The target is ferrous iron transport protein A from Clostridia: MVTNTVFSKYNDTVYIRAKERTALEHKKSLAFLPVGEKARVLSVENEGNMKRRLQDLGVIRDTEIGCVLDSISGDIKVYMIRGAYIAIRKSDAEQILLK

The starting binder is a nanobody: QVQLVETGGGLVQAGGSLRLSCVASGGSFIIFAMGWFRQAPGKERDFVAGIAWSNGKTYYQDSVKGRFTISRDNAKNTVYLQMNSLKPEDTAVYYCKAMVVNLDDPLRVPIVWGRGTLVTVSS

Structure prediction before any mutation:
């Protein structure tokens, strides 16, 4: 069980939640969803106005989001969300966690 | 607001070639994709070819593969359609389409259409 190893790795500057003993579980964000792939929202960690705007667009737990296009700079991507194309900056997409 | 202007349409004999151009201009924007659609009289507007702006990946309707080539000039905000081996069934108004994002309000992505350019292929 990962619980026993987490306390050991914490002292070595590595901290993993105890319930993930057999594999390290990394939080996934919308920013790393490859073009052409789809995923479902786990949570929206954005704060304030951005969170409200995202929720108004239907970016909430269990919403399916597809990554459609990237910009040349990589700073903004276009997603398909509930039938609409939505452009989201990388910094905002990093706060939208995926299942 | 972003505008699209097509040029290069005209009358050509079957087997001939034409090159269409579409220039995007107006305001501060980022292009994510551009493409060509066509509409023959009495028919729906159909996809012809498209290009993703960031990586240059191209997409073609099966009926034009090998005859038509889409390309882009990023510095000029321009997409091209080289049409070779033209057939009478290619006769249509050709429309440019772009997916762009206004840098000041990026959450919604407008789709922009040009006014079209007529291509007539005679037998």
């Amino acid at each position: 069980m990962v619980t026993n190893t987490v306390f050991s790795k914490y002292n070595d500057t590595v901290y993993i939640r105890a319930k993930e003993r057999t594999a390290l579980e990394h939080k996934k964000s919308l920013a790393f969803l490859p073009v052409g792939e789809k995923a479902r929202v786990l949570s929206v960690e954005n704060e304030g106005n951005m969170k409200r705007r995202l929720q108004d667009l239907g970016v909430i737990r269990d919403t399916e989001i597809g990554c459609v296009l990237d910009s040349i700079s990589g700073d903004i991507k276009v997603y398909m969300i509930r039938g609409a194309y939505i452009a989201i900056r990388k910094s905002d997409a990093e706060q939208i966690l995926l299942k | 607001q972003v505008q699209l202007v097509e040029t290069g349409g005209g009358l050509v004999q079957a087997g001939g070639s034409l090159r269409l151009s579409c220039v995007a201009s107006g305001g501060s924007f980022i292009i994510f994709a551009m493409g060509w659609f066509r509409q023959a009289p009495g028919k729906e507007r159909d996809f012809v070819a498209g290009i993703a702006w960031s990586n240059g990946k191209t997409y073609y309707q099966d009926s034009v593969k090998g005859r038509f080539t889409i390309s882009r000039d990023n510095a000029k905000n321009t997409v091209y359609l080289q049409m070779n081996s033209l057939k009478p069934e290619d006769t249509a108004v050709y429309y440019c389409k772009a997916m762009v994002v206004n840098l000041d309000d990026p959450l919604r992505v407008p789709i922009v259409w040009g006014r079209g350019t007529l291509v007539t292929v005679s037998s």

The site combines a largely hydrophobic patch on the target's strands (L69, I76, V78, Y85, I86, A87), a helix carrying R53 and L57, and a stretch running from acidic D70 into a loop. The nanobody meets it with three loops, CDR1, CDR2 and CDR3. Residues are numbered sequentially along each chain, not by an antibody scheme.

All structures and binding outcomes here are computed predictions, not measurements. Each trial modifies the working design, the best so far, and is judged against it.

## Trial 1: CDR2 and CDR3

Problem: Would W53I+L107D+I111M help or hurt the interaction?

Solution: Hurt, the prediction says. Binder D107 forms a salt bridge with target R53 but gives up leucine's packing against L57. Binder I53 only grazes target I72, where tryptophan rests, while M111 keeps the contact with target Y85. Lost hydrophobic packing may outweigh the new charge pair.

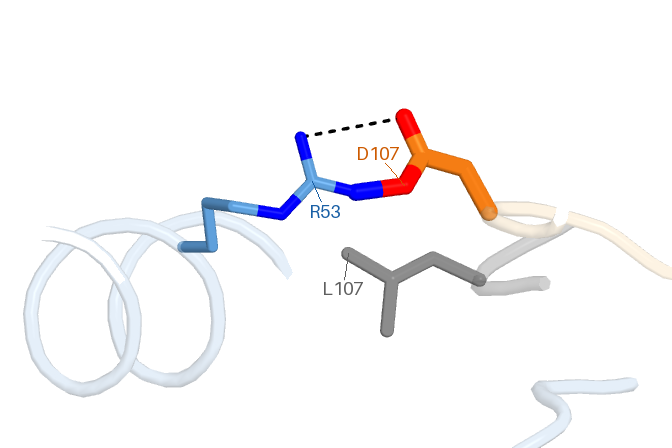
L107D beside target R53, with the old side chain gray, the new one orange and the target blue. Throughout, dashed lines are the polar contacts of just the one model drawn; only those that persist from model to model count as bonds in the text.

## Trial 2: Alanine at 109

Problem: Does V109A lose or gain affinity?

Solution: Neither, as modelled, so valine stays. Binder A109 still lies against target V78 and Y85 and makes a backbone hydrogen bond with Y85, but drops I86 and A87. New contacts with target N4, V6 and Y10 may compensate.

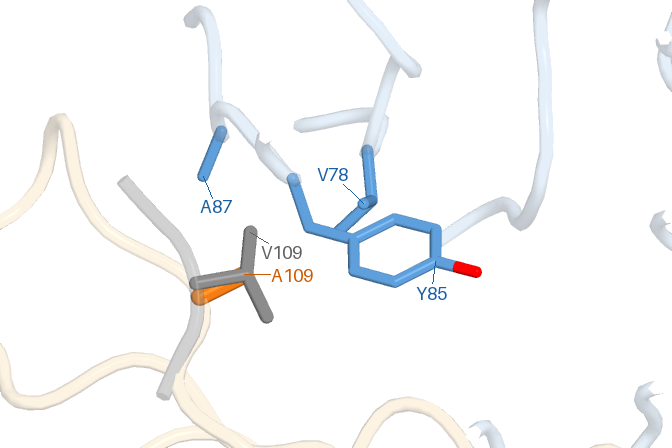
V109A with target V78, Y85 and A87.

## Trial 3: Leucine at 54

Problem: Is S54L a better binder than the working design?

Solution: No, it is predicted to be poorer. Binder S54 nestles against target D70, S71 and I72, hydrogen bonding to the D70 backbone. Leucine has no hydroxyl and may be too bulky, though the variant cannot be placed reliably enough to tell.

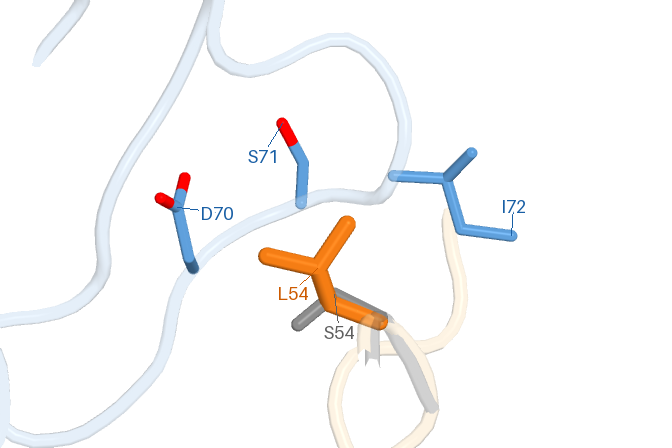
S54L overlaid on the earlier pose, with target D70, S71 and I72.

## Trial 4: Arginine at 54

Problem: After S54R, how well does the nanobody bind?

Solution: Probably less well, by the prediction. Binder R54 keeps serine's neighbours, forms a salt bridge with target D70 and hydrogen bonds to the target's S71 backbone. These attractive contacts do not explain the decline; the position may simply prefer a small residue.

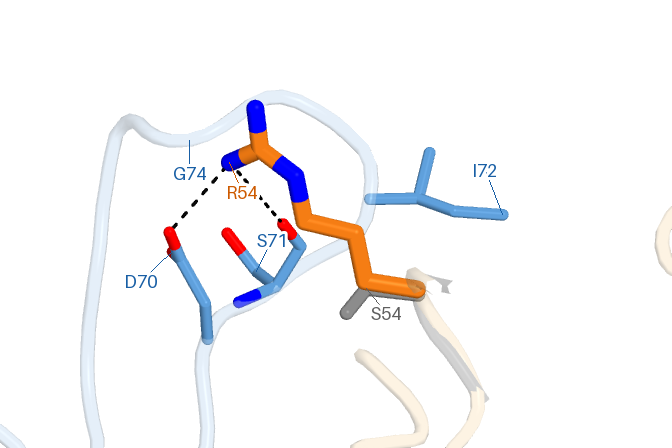
S54R with target D70, S71, I72 and G74.

## Trial 5: CDR1 and CDR3

Problem: Does I30Y+F32H+L103A strengthen, weaken or preserve binding?

Solution: It weakens predicted binding greatly, leaving no dependable pose. In the working design, binder I30 and L103 only brush the target, whereas F32 sits among target L69, D70, S71, I76, K77 and V78. Putting polar histidine there is the likeliest culprit, but it is not tested alone.

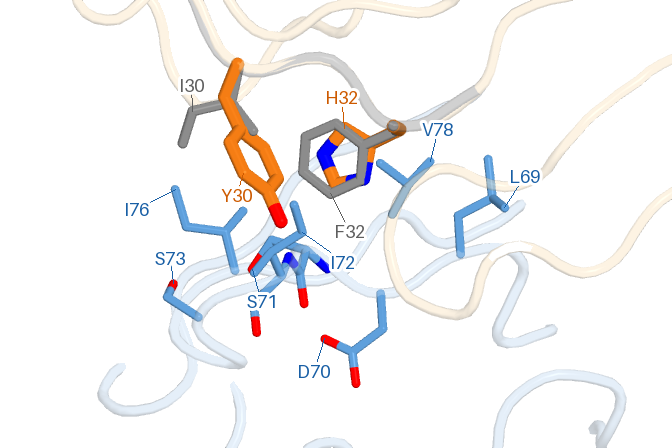
I30Y+F32H overlaid on the earlier pose, near target L69, S71, I76 and V78.

## Trial 6: Three polar side chains

Problem: Does F32R+S54D+I111S push affinity up or down?

Solution: Far down in the prediction, and the binder's placement becomes uncertain. Any of the substitutions could contribute: arginine brings charge to a greasy patch, aspartate may repel target D70, and serine offers little surface to target Y85.

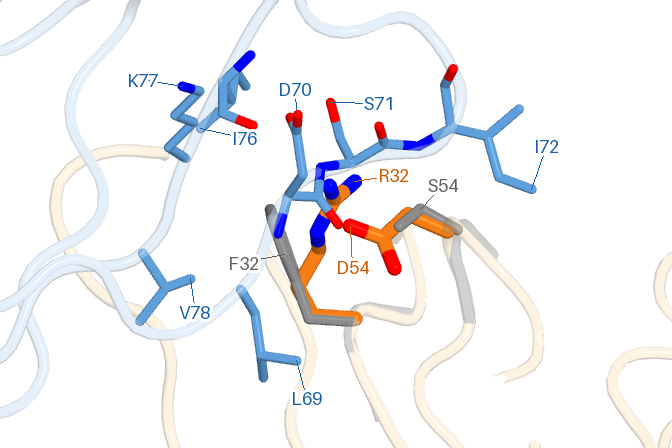
F32R+S54D overlaid on the earlier pose, near target L69, D70, I76 and V78.

## Trial 7: Tyrosine at 106

Problem: Would P106Y help or hurt?

Solution: It is predicted to help, and joins the working design. Proline hardly reaches target A87 and R89; tyrosine lies against both and hydrogen bonds to target D92. A ring with a polar tip seems to suit this mixed surface. Elsewhere, binder R108 gains contact with target L57, while binder S54 loses its bond to the target's D70 backbone.

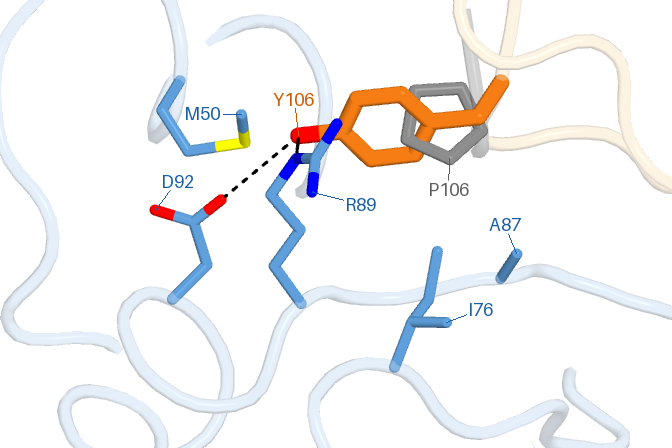
P106Y with target A87, R89 and D92.

## Trial 8: Positions 33, 102 and 106

Problem: Does A33V+N102D+Y106H lose or gain affinity?

Solution: It loses predicted affinity. Binder H106 only skims target R53 and A87, without tyrosine's bond to D92. Binder V33 keeps target L69 but loses F7, and position 102 has no lasting contact either way. The shorter ring at 106 is a plausible cause, though not an isolated one.

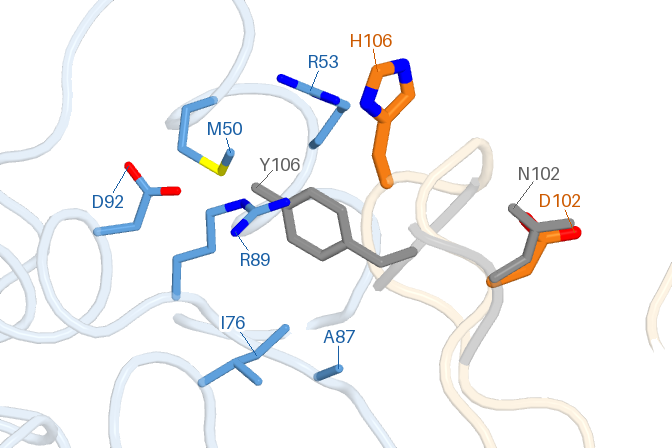
N102D+Y106H with target R53, A87, R89 and D92.

## Trial 9: Smaller side chains

Problem: Is F32I+Y59F+V101A the better binder?

Solution: No, it is predicted to be far poorer, with no trustworthy pose. All three original residues touch the target: F32 on the patch around L69 and I76, Y59 at F7, and V101 at A87. Losing the broad ring at 32 may matter most, but the effects cannot be separated.

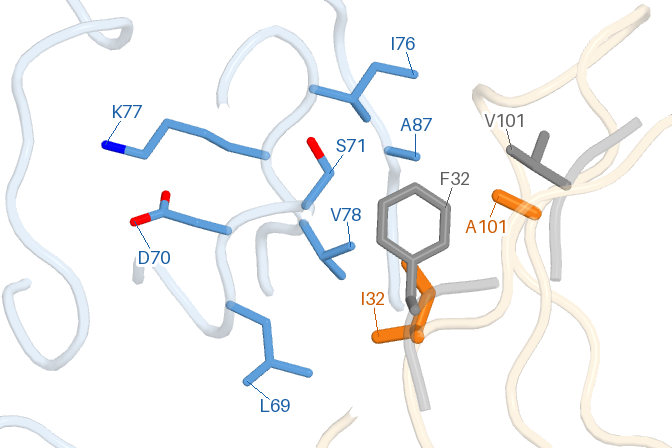
F32I+V101A with target L69, I76, V78 and A87.

## Trial 10: Positions 100 and 102

Problem: After V100L+N102G, how well does the nanobody bind?

Solution: About as well as before, by the prediction, so the working design is unchanged. Neither position holds a steady contact with the target before or after, which probably explains the tolerance.

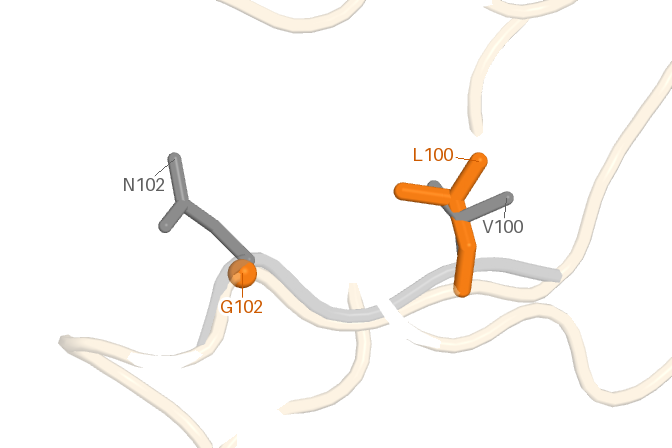
V100L+N102G, with no target residue near enough to draw.

## Trial 11: Neighbours in CDR3

Problem: Does Y106H+L107G strengthen, weaken or preserve binding?

Solution: Weakens, by the computed estimate. Binder G107 keeps the backbone hydrogen bond with target A87, but has no side chain to press against R53, L57 and I86. Binder H106 bonds to target R89 while giving up tyrosine's packing and its D92 bond. Hydrogen bonds alone apparently cannot replace that buried surface.

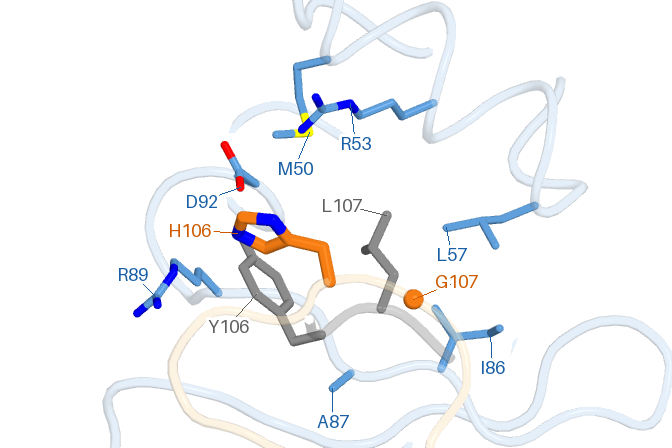
Y106H+L107G with target R53, L57, I86, A87, R89 and D92.

## Trial 12: Methionine at 107

Problem: Does L107M push affinity up or down?

Solution: Up, as modelled, and it is carried forward. Binder M107 retains leucine's contacts and also reaches target M50, probably because its longer, flexible chain extends farther along the helix. Binder Y59 picks up target T3, and binder Y106 target I88. In exchange, binder R108 leaves target L57 and binder V109 loses a backbone bond with target Y85.

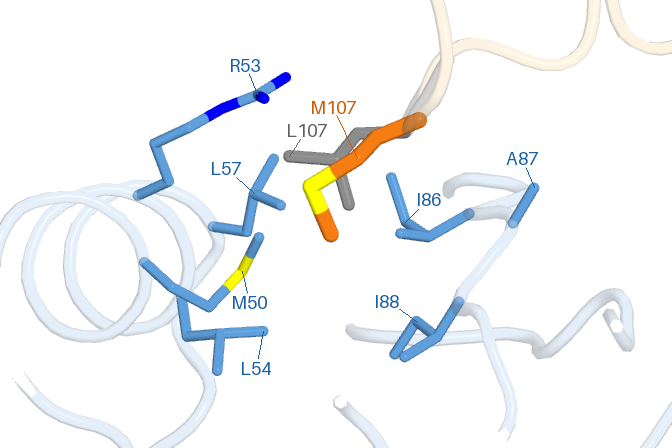
L107M with target M50, R53, L57, I86 and A87.

## Trial 13: Positions 100, 102 and 107

Problem: Would V100P+N102G+M107L help or hurt?

Solution: Hurt badly, according to the prediction. Restoring leucine gives up target M50. Binder positions 100 and 102 still make no steady contact, yet V101 loses target A87 and Y106 loses a bond to the target's R89 backbone. Since N102G is tolerated in trial 10, proline may be adding to the damage by distorting the loop.

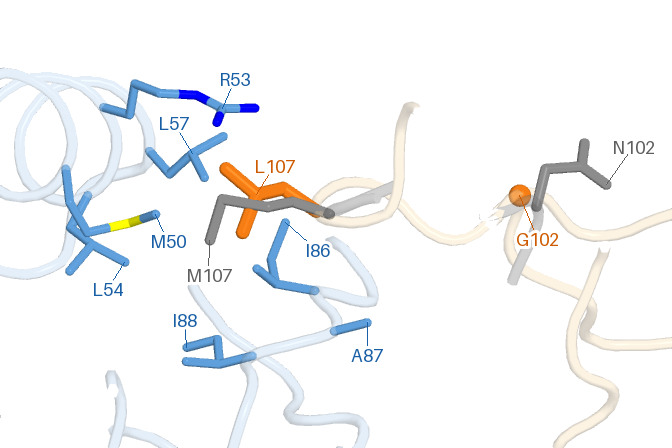
N102G+M107L with target M50, R53, L57, I86 and A87.

## Trial 14: Proline at 109

Problem: Does V109P lose or gain affinity?

Solution: It loses a great deal of predicted affinity. Valine covers target V78, Y85, I86 and A87, whereas proline merely grazes Y85. Binder Y106 and M107 also lose their bonds to the target backbone. Alanine is tolerated here, so the likely trouble is proline's rigid backbone and missing amide hydrogen, both ill suited to pairing with a strand.

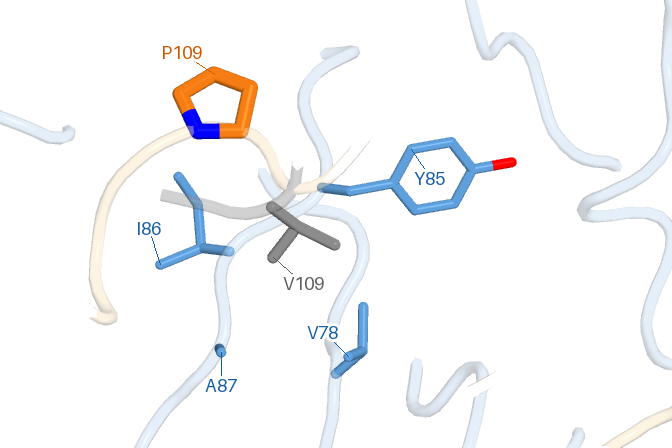
V109P with target V78, Y85, I86 and A87.

## Trial 15: Alanine at 101

Problem: Is V101A alone better than the working design?

Solution: No, it is a poorer binder in the prediction. Binder A101 falls short of target A87, and hydrogen bonds from binder Y59 and Y106 to target T3 and R89 disappear, although binder V109 regains its backbone bond. Valine's branched side chain may help hold the loop in shape.

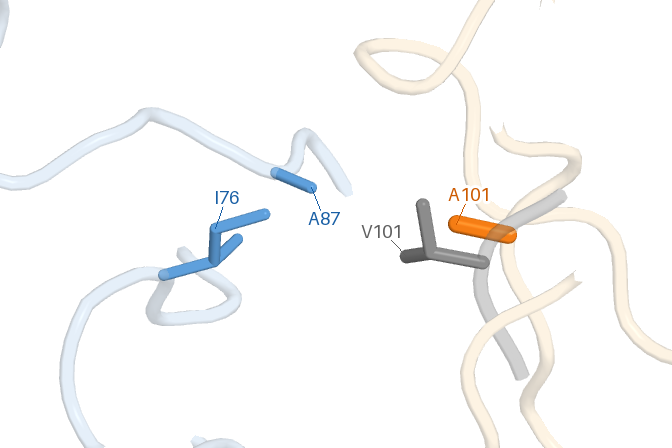
V101A with target I76 and A87.

## Trial 16: CDR1 and CDR2

Problem: After S28N+A52R, how well does the nanobody bind?

Solution: Probably better, the prediction says, and both substitutions are kept. Binder A52 scarcely meets target L69, but arginine lies along V35 and L69 and forms a salt bridge with D70. Binder S54 also gains a hydrogen bond to target D70, while contacts with target F7, K9 and S71 are lost. Binder position 28 has no steady contact, so R52 is the likelier contributor, though untested alone.

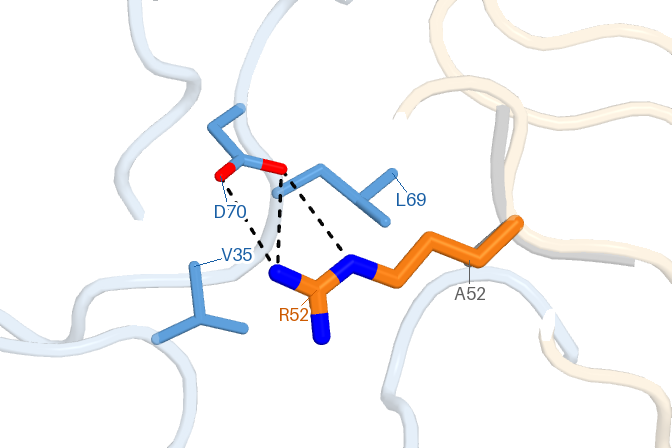
A52R with target V35, L69 and D70.

## Trial 17: Polar residues in CDR3

Problem: Does V101T+P110D+I111Q push affinity up or down?

Solution: Up, by the prediction, and all three are kept. Their own contacts do not explain it: binder T101 loses target A87, binder D110 has no steady partner, and binder Q111 rests on target Y85 as isoleucine does.

The loop may settle differently, with threonine preserving valine's branched shape. Binder D105 gains a salt bridge with target R53, and binder A33 and M99 gain target L69. Meanwhile, binder F32, Y106 and M107 lose their respective contacts with target K77, D92 and L57.

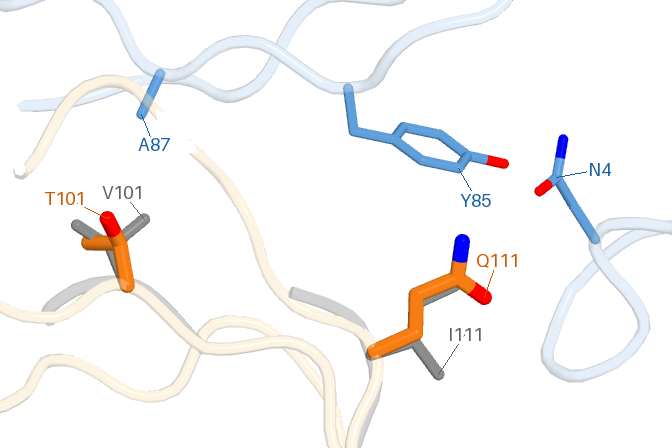
V101T+I111Q with target N4, Y85 and A87.

## What this target wants

The best design carries S28N+A52R+V101T+P106Y+L107M+P110D+I111Q. It has a confidently modelled interface and is predicted to bind far better than the starting nanobody.

Its sequence is: QVQLVETGGGLVQAGGSLRLSCVASGGNFIIFAMGWFRQAPGKERDFVAGIRWSNGKTYYQDSVKGRFTISRDNAKNTVYLQMNSLKPEDTAVYYCKAMVTNLDDYMRVDQVWGRGTLVTVSS

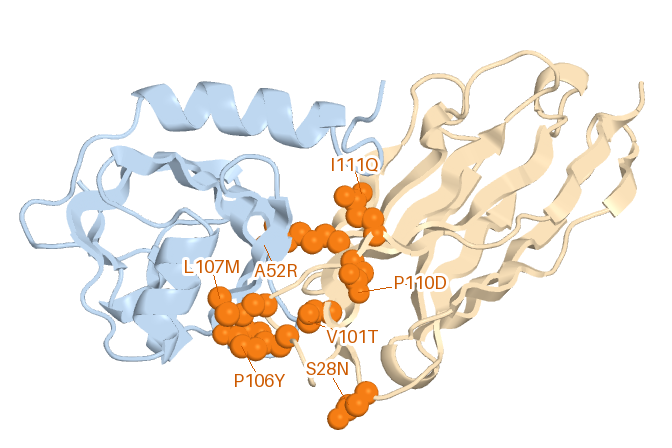
The final complex, with the target pale blue, the binder pale orange and the changed side chains as orange spheres.

The predictions favor a CDR3 that pairs with the target strand, through backbone bonds from binder 107 and 109 to target A87 and Y85. Along that loop, they prefer tyrosine at 106 to cover target A87 to R89, and methionine at 107 to reach target M50. Binder 109 accepts valine or alanine, while 101 seems to suit a branched residue such as valine or threonine.

In the other loops, they favor keeping binder F32 on the hydrophobic patch and a small serine at 54, with arginine at 52 to pair with target D70. The evidence for 32 and 52 comes only from combined substitutions.

The predictions argue against proline at binder 109 and probably 100, leucine or arginine at 54, and alanine at 101. Variants that replace F32, put histidine at 106 or strip the hydrophobic side chain from 107 also fare poorly. A new salt bridge is no guarantee of better predicted binding, so judge it together with the packing and backbone pairing around it.